Interviewer: The target is a tetratricopeptide repeat protein from Bacteria, and these are the two chains at the outset.
Target: MHDPEAHKLFIKGLTAFNQGKMLSALAHFEKADSIERSPLTTSYLALCIASQRGQIRKAISLCEEAIQADPETPAHYLNLGKVYLLGHNKEEAIRVFREGLKYEVNQMIIDELVKLETRKPPVIRFLARDNPLNKYLGILLKKLGLR
Starting binder: SRREEIRRLAEELLEEIEEIASEDDSEVIKYIRKYGRENISLFKRTGDKEPLIQFLRYLEFILSSGALTNKEMREKIRELIRKIYEIIASQ

Predicted complex (target, then binder):
């Protein structure tokens, strides 16, 4: 992303998104997209329109566009997986979350997969309490295939 | 005392954030500084670790979002995350 105003709007959108202010996030992402379309703007915009407008199929198409343009960025797979969850497609969400981990560790993808796992050994349940240190051990266990 | 320890830890984190912000003027770093100041100051005033957990989650969100692409700065944010984890674990 090269346009300074588009970049500023995108960062404002991300901040609102993290705060759960989804209408504000959507507005900022739409403005940023109107100035300069980028893969990150596209996939976050897609998640917001799925969440706020129920446009699941359009959101999937936009996330796939972002993945095609930028296939090694885990955030696109995180966003597509969340769109699938909003569309009640847990199986596809798990598939794309796992695909997103092929390129690098992404803590938010791992957190989503942990929430979706139906079998959690006692160690994971203990480590998944509100203790941030548990995330690192959980990541290691999942990388080893023990979950 | 425990209050003096909390104040010292909070001030160390605030200094780290200001150092990071002095090295990078990007919009994402400005937001990290703003959100960090808010949450670390609340930890400093109350001794409550929940603001640090919220700031930690924000930092991990930023790293996971792809918004911060500079590799050196990403590593500095990971180091900040480690420091916050250590503080949370000690409380």
């Amino acid at each position: 992303m090269h346009d300074p105003e588009a970049h500023k709007l995108f960062i404002k959108g991300l901040t609102a998104f993290n705060q759960g202010k989804m209408l504000s996030a959507l507005a900022h992402f739409e403005k940023a997209d109107s100035i300069e379309r980028s893969p990150l703007t596209t996939s976050y915009l897609a998640l917001c329109i799925a969440s706020q407008r129920g446009q699941i199929r359009k959101a999937i198409s936009l996330c796939e566009e972002a993945i095609q343009a930028d296939p090694e960025t885990p955030a696109h797979y995180l966003n597509l997986g969340k769109v699938y969850l909003l569309g009640h497609n847990k199986e596809e969400a798990i598939r794309v979350f796992r695909e997103g981990l092929k390129y690098e560790v992404n803590q938010m993808i791992i957190d989503e997969l942990v929430k979706l796992e139906t079998r959690k050994p006692p160690v994971i349940r203990f480590l998944a309490r509100d203790n941030p240190l548990n995330k690192y051990l959980g990541i290691l266990l999942k990388k080893l295939g023990l979950r | 005392s425990r209050r003096e320890e909390i104040r010292r830890l909070a001030e160390e984190l605030l200094e780290e954030i200001e150092e990071i912000a002095s090295e990078d003027d990007s919009e994402v770093i400005k937001y990290i500084r703003k959100y960090g100041r808010e949450n670390i100051s609340l930890f400093k005033r109350t001794g409550d670790k929940e603001p640090l957990i919220q700031f930690l989650r924000y930092l991990e969100f930023i790293l996971s979002s792809g918004a911060l692409t500079n590799k050196e700065m990403r590593e500095k944010i990971r180091e900040l995350i480690r420091k916050i984890y250590e503080i949370i674990a000690s409380q």
Every structure and every verdict here is computed: a structure prediction model scores the interface, and no assay stands behind any of it. The first step makes two changes on the binder's helix 3, Q to E at position 54 and F to L at position 61. What happens?

Designer: Predicted binding is stronger, and the pair becomes the new template. Q54 has no steady partner on the target, while E54 hydrogen-bonds to the target's N18. L61 keeps F61's contacts with L14, F17, N18 and M108 and adds Y44. The binder also shifts in the model, and its Y35 and Y58 gain hydrogen bonds to N18 and T15. Perhaps the smaller, still greasy leucine suits this pocket better, but the two changes arrive together, so neither can claim the gain.

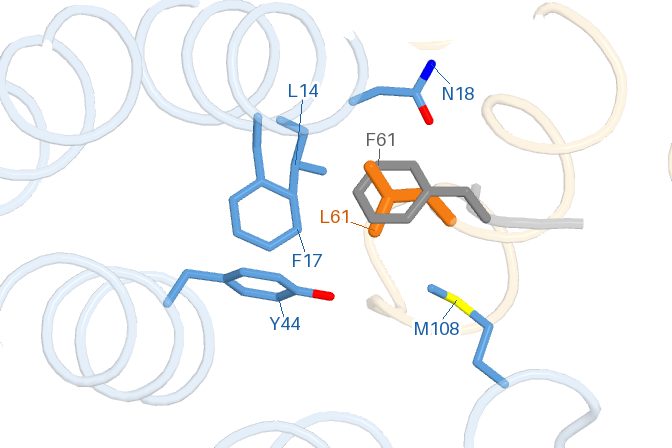
Binder F61 (gray) changed to L61 (orange), with target residues L14, F17, N18, Y44 and M108 in blue. Each close-up shows one of several predicted models, with close polar atoms joined by dashes; only those that persist from model to model count as bonds in the text.

Interviewer: Next is S to T at position 65, near the end of helix 3. It adds one methyl group. Does it matter?

Designer: It is predicted to diminish binding by a large margin, so the template stays. S65 rests against the target's L14 and Y44; T65 keeps both and reaches L40 as well. Meanwhile the neighboring S64 loses its hydrogen bond to N106 and its contact with M108, and Y35 loses touch with T15. My inference is that the added bulk disturbs a close fit, since the direct contacts alone look no poorer.

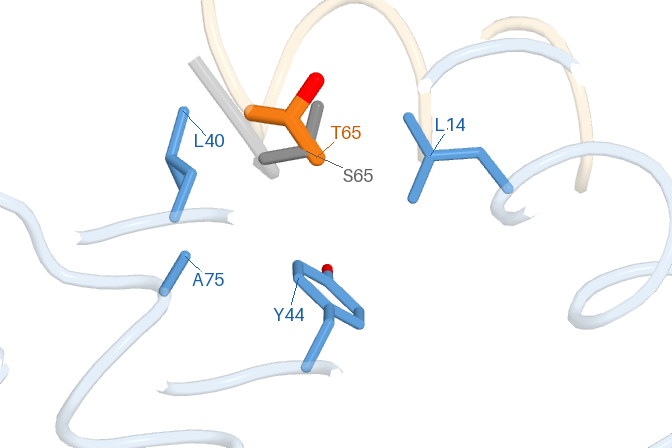
Binder S65 changed to T65, with target residues L14, L40, Y44 and A75.

Interviewer: Two positions along, in the loop after helix 3, A becomes V at position 67. How does that one fare?

Designer: Predicted binding is stronger, and V67 joins the template. A67 only grazes a greasy patch of the target made up of H7, F10, I11, L14 and L40. V67 sits firmly against F10 and L14. A larger nonpolar side chain probably covers that patch better. On helix 4, R82 and Y85 also pick up contacts with P132 and Y136, far from the change itself.

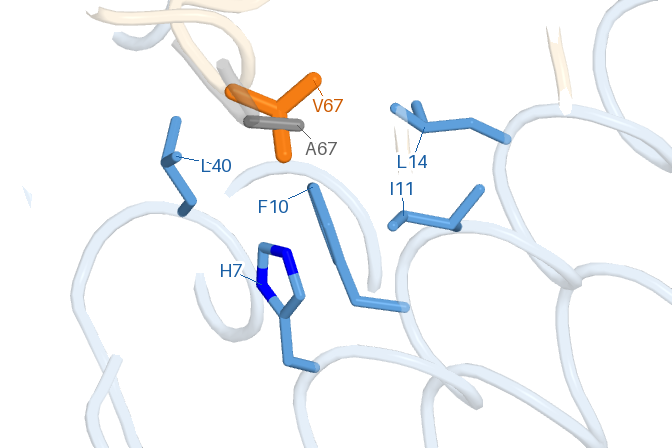
Binder A67 changed to V67, with target residues H7, F10, I11, L14 and L40.

Interviewer: Now three changes on helix 3 at once: R to K at position 57, Y to F at position 58, and E to Q at position 60. What do the predictions say?

Designer: Predicted binding is much weaker, and the template is kept. K57 skims N18 just as R57 does. Y58 hydrogen-bonds to the target's T15 and lies against T15 and N18; F58 keeps the packing but has no hydroxyl for that bond. E60 sits near the target's D111, a like charge, and Q60 removes that clash yet gains only a faint touch on M108. The lost hydroxyl is a plausible culprit, but the binder also shifts, and this step can't separate the three.

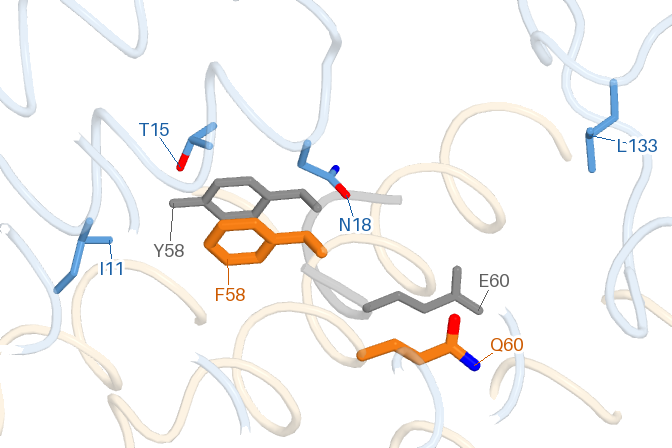
Binder Y58 and E60 changed to F58 and Q60, with target residues T15, N18, I11 and L133.

Interviewer: Another tyrosine, this time on helix 2: Y to F at position 35, paired with R to I at position 82 on helix 4. Is this pair kept?

Designer: No, predicted binding is weaker. Y35 touches T15 and Q19 on the target and hydrogen-bonds to N18; F35 holds on to Q19 alone. R82 leans on P132, whereas I82 merely brushes Y136. Phenylalanine can't replace the tyrosine's polar contact, which may explain part of the drop, though the loss at position 82 could contribute too.

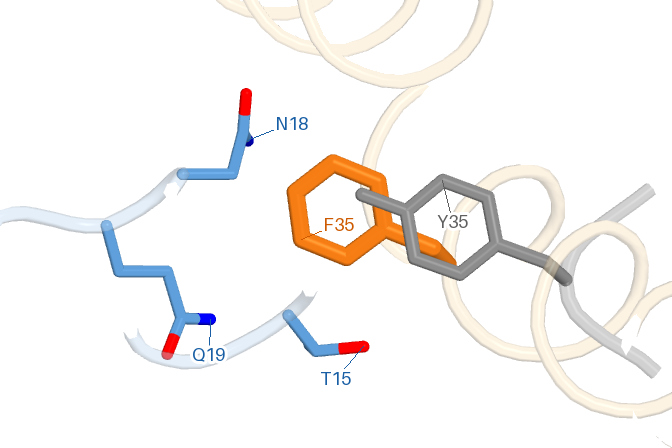
Binder Y35 changed to F35, with target residues T15, N18 and Q19.

Interviewer: R to K at position 57 returns, now by itself. What does it do alone?

Designer: Essentially nothing: predicted binding is unchanged, and the template stays as it is. Both side chains only skim the target's N18. One positive charge replaces another at a spot with little contact, so a flat result is unsurprising. It also suggests that this change is not what sinks the earlier trio.

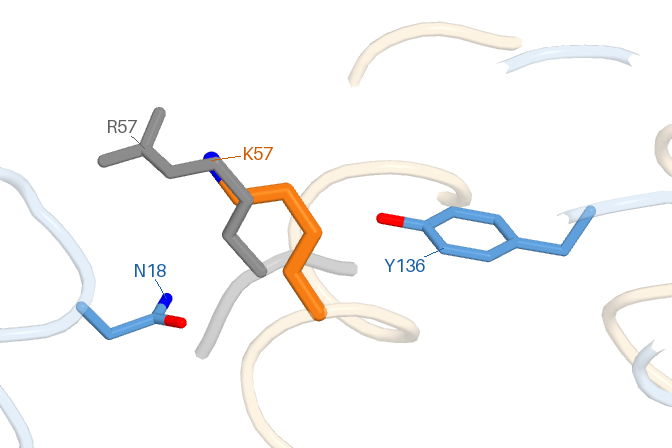
Binder R57 changed to K57, with target residues N18 and Y136.

Interviewer: The next step combines E to Q at position 60, S to T at position 65 and R to D at position 82. Where does it land?

Designer: It is predicted to diminish binding, so the template holds. Q60 now rests on the target's M108, and T65 again adds L40 to its contacts with L14 and Y44. Against that, D82 loses P132, S64 loses its hydrogen bond to N106, and V67 trades F10 for I11. The threonine is the likeliest problem, because it does harm alone in the earlier step, but the other two changes can't be cleared or blamed here.

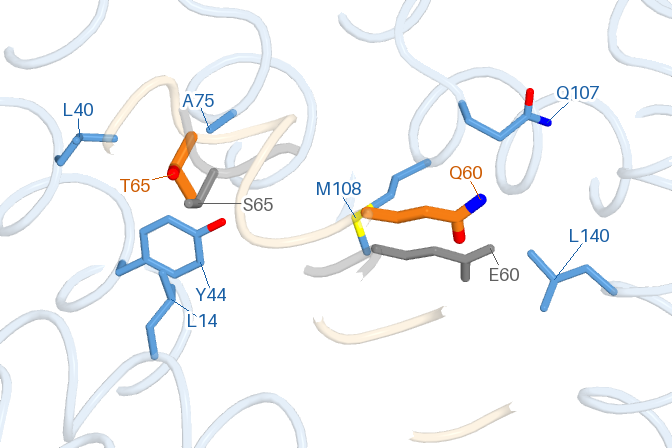
Binder E60 and S65 changed to Q60 and T65, with target residues L14, L40, Y44, A75, Q107, M108 and L140.

Interviewer: On helix 4, Y becomes M at position 85. Does the aromatic ring matter there?

Designer: Not noticeably: predicted binding stays level, and the template is unchanged. Y85 lies against L133 and Y136 of the target, while M85 turns to R125. R82 also loses its contact with P132. One modest set of contacts seems to stand in for another.

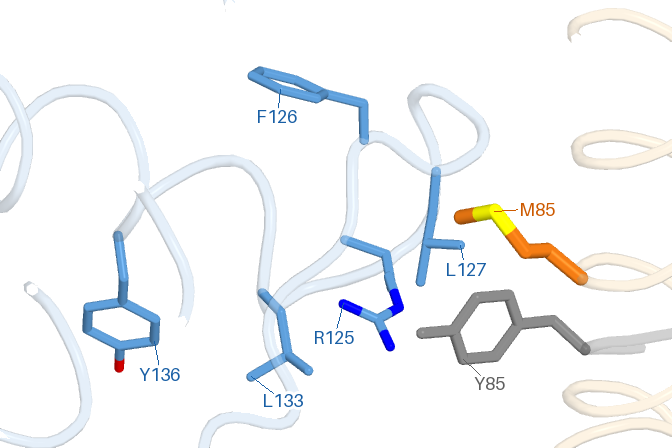
Binder Y85 changed to M85, with target residues R125, F126, L127, L133 and Y136.

Interviewer: Back on helix 2, V is trimmed to A at position 28. What follows?

Designer: Predicted binding is weaker, and V28 remains. Either side chain barely meets the target's I11, so the direct contacts don't explain the result. The larger differences lie elsewhere: the binder shifts, Y35 loses its hydrogen bond to N18, and R82 and Y85 lose their contacts, although E27 and V67 both gain I11. Perhaps the smaller side chain leaves the helix less well supported.

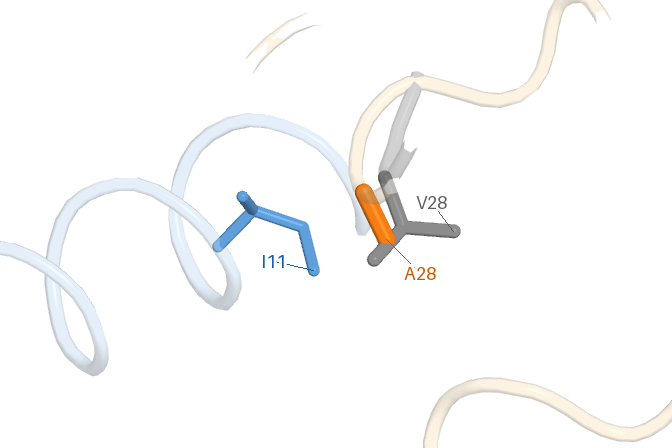
Binder V28 changed to A28, with target residue I11.

Interviewer: Three changes again: R to K at position 57, G to R at position 66 in the loop after helix 3, and R to D at position 82. What is the verdict?

Designer: Predicted binding is stronger, and all three enter the template. The striking difference is at position 66. G66 has almost no contact beyond a light touch on L40, but R66 forms a salt bridge with the target's E104, hydrogen-bonds to the backbone of E72 and lies against E72 and T73. A long, positive side chain plausibly suits this acidic corner. K57 is neutral when tried alone, and D82 gives up P132 for a slight touch on L127. Still, R66 is never tested by itself, so its credit remains an inference.

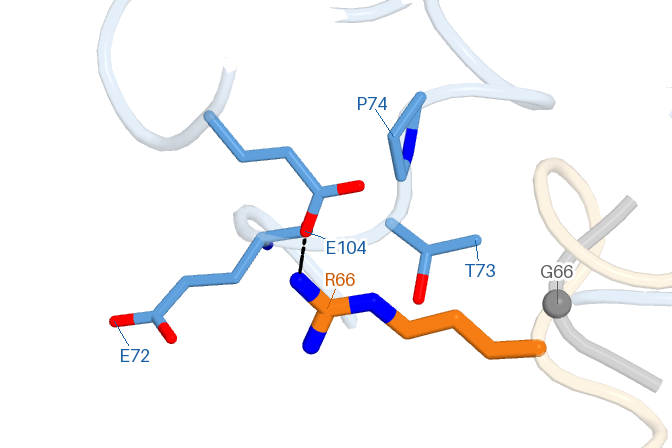
Binder G66 changed to R66, with target residues E72, T73, P74 and E104.

Interviewer: With that template, Y to F at position 58 comes back, joined by S to A at position 64. Both remove a hydroxyl. What is the effect?

Designer: They are predicted to diminish binding, and neither is kept. F58 still rests on the target's T15 and N18, and its backbone gains a hydrogen bond to N18, but the tyrosine's bond to T15 is gone. A64 keeps the backbone pairing with A75 and loses the serine's hydrogen bond to N106. Losing two polar contacts fits the result, without showing which counts more.

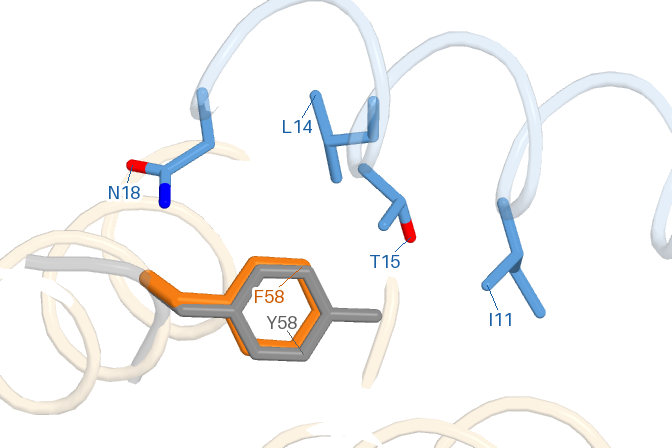
Binder Y58 changed to F58, with target residues I11, L14, T15 and N18.

Interviewer: What about the very end of the chain, Q to L at position 91?

Designer: Predicted binding doesn't move, and the template stands. Neither Q91 nor L91 has a steady contact with the target. E54 gains a hydrogen bond to N18 in this model, but that brings no visible benefit.

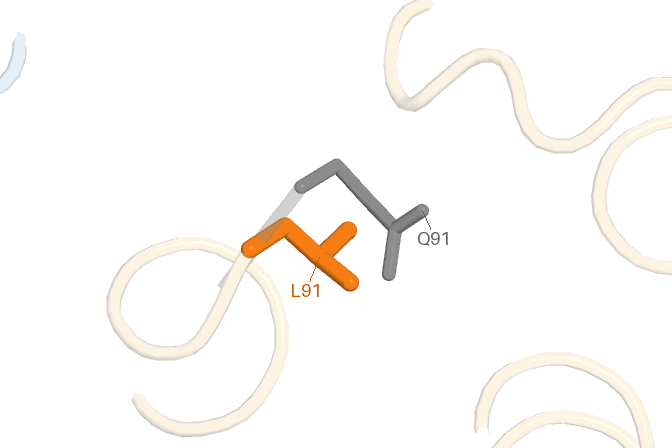
Binder Q91 changed to L91, with no target residue close enough to be drawn.

Interviewer: Now Y to F at position 58 is tried alone. Does one hydroxyl make a difference?

Designer: It appears to: predicted binding is weaker, and Y58 stays. The ring keeps its place against T15 and N18, and the backbone again gains a bond to N18. What disappears is the side chain's hydrogen bond to the target's T15, so that polar contact is the simplest explanation.

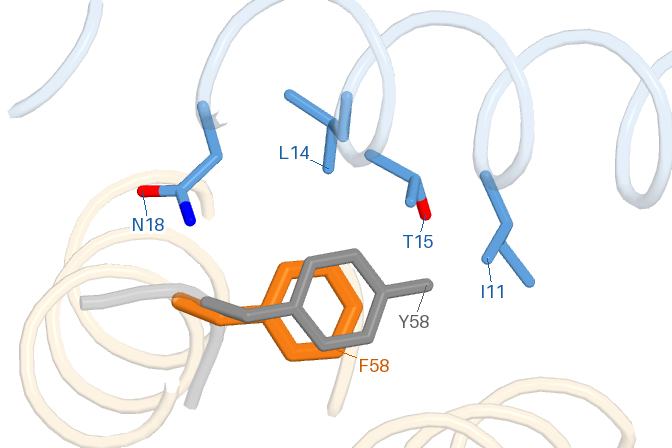
Binder Y58 changed to F58 as a single change, with target residues I11, L14, T15 and N18.

Interviewer: On helix 2, Y becomes E at position 31, together with E to Q at position 60. How does the pair do?

Designer: There is no clear change in predicted binding, so the template is retained. Y31 lies against the target's I11 and K12. E31 keeps I11, gives up K12 and gains a hydrogen bond to T15. Q60 stays on M108 and adds Q107, while S65 loses Y44. The new polar contact may make up for the lost ring, though opposing effects of the two changes could also cancel.

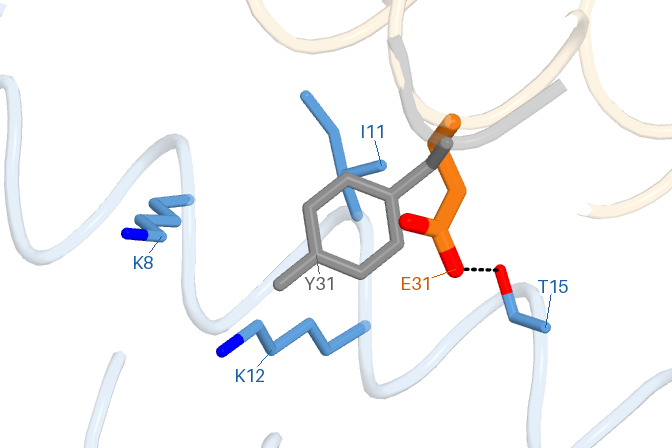
Binder Y31 changed to E31, with target residues K8, I11, K12 and T15.

Interviewer: Y to F at position 58 and Y to M at position 85 are paired next. What is the outcome?

Designer: Predicted binding is weaker, and both tyrosines stay. F58 loses the T15 hydrogen bond as before. In the current template, Y85 hydrogen-bonds to the backbone of the target's V123 and rests on R125; M85 finds no steady contact. The loss at position 58 could account for the drop, since that change is harmful alone, but M85 may add to it.

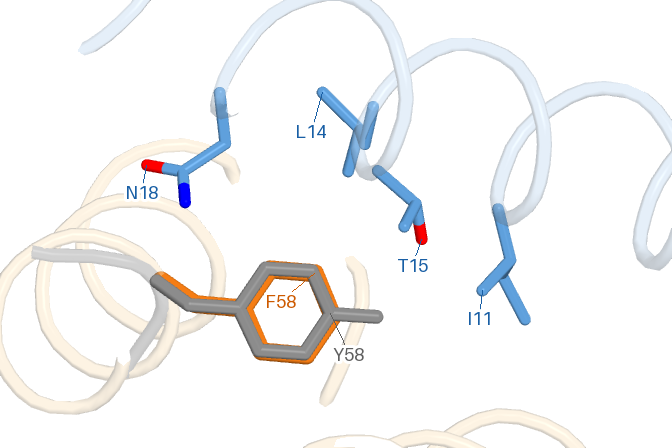
Binder Y58 changed to F58, in the step that also changes Y85, with target residues I11, L14, T15 and N18.

Interviewer: Then Y to F at position 58, E to Q at position 60 and S to A at position 64 go in together. Does Q60 alter the picture?

Designer: Not enough to help: the trio is predicted to diminish binding, and the template holds. Q60 touches M108 just as E60 does. F58 again lacks the bond to T15, and A64 lacks the one to N106. The missing polar contacts remain the likely reason.

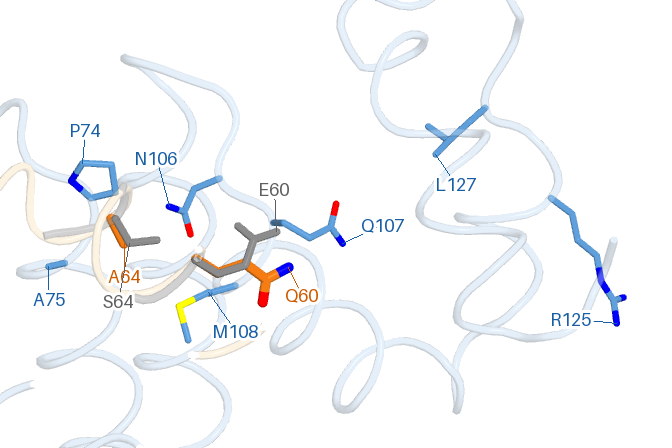
Binder E60 and S64 changed to Q60 and A64, with target residues P74, A75, N106, Q107, M108, R125 and L127.

Interviewer: Another trio: Y to E at position 31, Y to F at position 58 and Y to M at position 85. Three tyrosines go at once. What now?

Designer: Predicted binding comes out about even, and the template is not replaced. E31 hydrogen-bonds to the target's T15, the same residue that F58 no longer bonds to, and M85 settles against F126 and R129. Because F58 and M85 without E31 score worse, the glutamate may be compensating by restoring a polar contact at T15. That is an inference from comparing steps, not a proven cause.

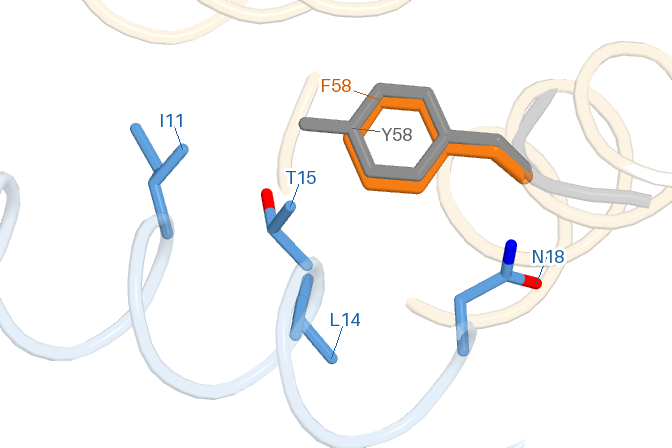
Binder Y58 changed to F58, in the step that also changes Y31 and Y85, with target residues I11, L14, T15 and N18.

Interviewer: Here two small residues become large aromatics: S to Y at position 64 and S to F at position 65. Is there room?

Designer: Apparently not: predicted binding is far weaker, and both serines stay. The model no longer places the binder with confidence, so there are no new contacts to interpret. In the template, S64 pairs with A75 through the backbone and hydrogen-bonds to N106, while S65 rests on Y44. Two bulky rings probably can't fit in so close a space.

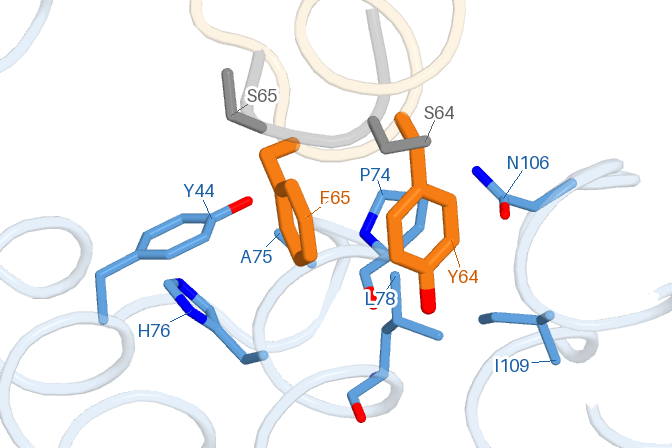
Binder S64 and S65 changed to Y64 and F65, laid onto the earlier design's pose, with target residues Y44, P74, A75, H76, L78, N106 and I109.

Interviewer: And E to L at position 54 with S to F at position 64?

Designer: Predicted binding is weaker, and the template is unchanged. F64 touches plenty of the target: P74, A75, L78, N106, M108 and I109. Yet it loses both the backbone pairing with A75 and the hydrogen bond to N106, while E60 lets go of M108 and L61 of F17. L54 keeps its backbone bond to N18 and adds packing there. The bulk at position 64 may cost more than it brings, but the two changes are not separated.

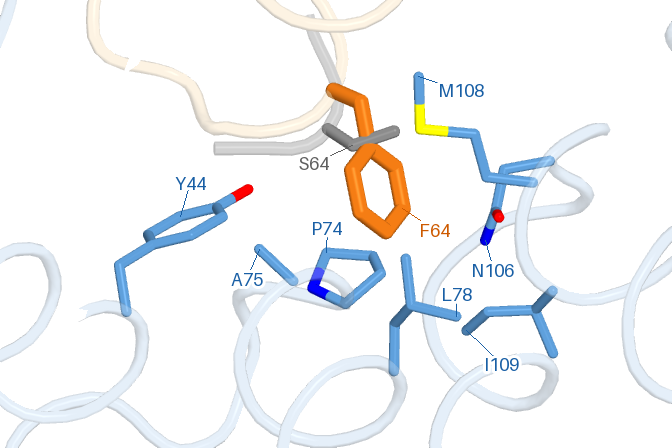
Binder S64 changed to F64, with target residues Y44, P74, A75, L78, N106, M108 and I109.

Interviewer: So which design stands at the end?

Designer: The template from the step that brings in K57, R66 and D82, which also carries E54, L61 and V67. Its predicted binding is far stronger than the starting design's.
Final binder: SRREEIRRLAEELLEEIEEIASEDDSEVIKYIRKYGRENISLFKRTGDKEPLIEFLKYLELILSSRVLTNKEMREKIRELIDKIYEIIASQ

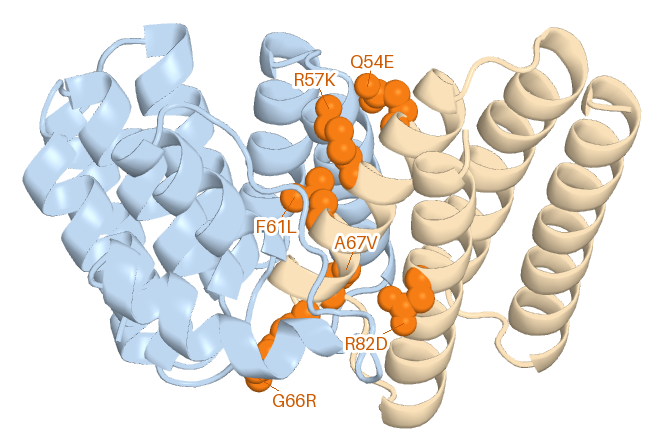
The whole final complex, with the target in pale blue, the binder in pale orange and the side chains that differ from the start as orange spheres.

Interviewer: What, then, does this target want from a binder?

Designer: The predictions favor a tyrosine at position 58, resting on the target's T15 and N18 and hydrogen-bonding to T15. Phenylalanine scores worse there alone, and only breaks even when E31 and M85 come with it. Y35 looks useful beside N18 for similar reasons, though its only test includes a change at position 82. Position 31 is more forgiving, as both tyrosine and glutamate seem workable.

Nonpolar side chains suit the greasy surface: V at position 67 against F10 has support from a step of its own, while L at position 61 arrives together with E54. V28 is also worth keeping, even though its contacts don't say why.

Positions 64 and 65 call for small residues. Even threonine is costly at 65, and aromatics at 64 do badly in both combinations tried. The serine hydroxyl at 64 may help through N106, but its removal is only seen alongside F58.

Near E72 and E104, a long, positive side chain such as R66 looks attractive, with the caution that it is never isolated. Positions 57 and 91 tolerate the swaps tried, and 85 does when changed alone in an earlier template. Positions 60 and 82 remain unresolved, as they only change in company. Above all, the predictions advise against filling the tight spot around 64 and 65, or giving up a tyrosine's hydrogen bond just because its ring still fits.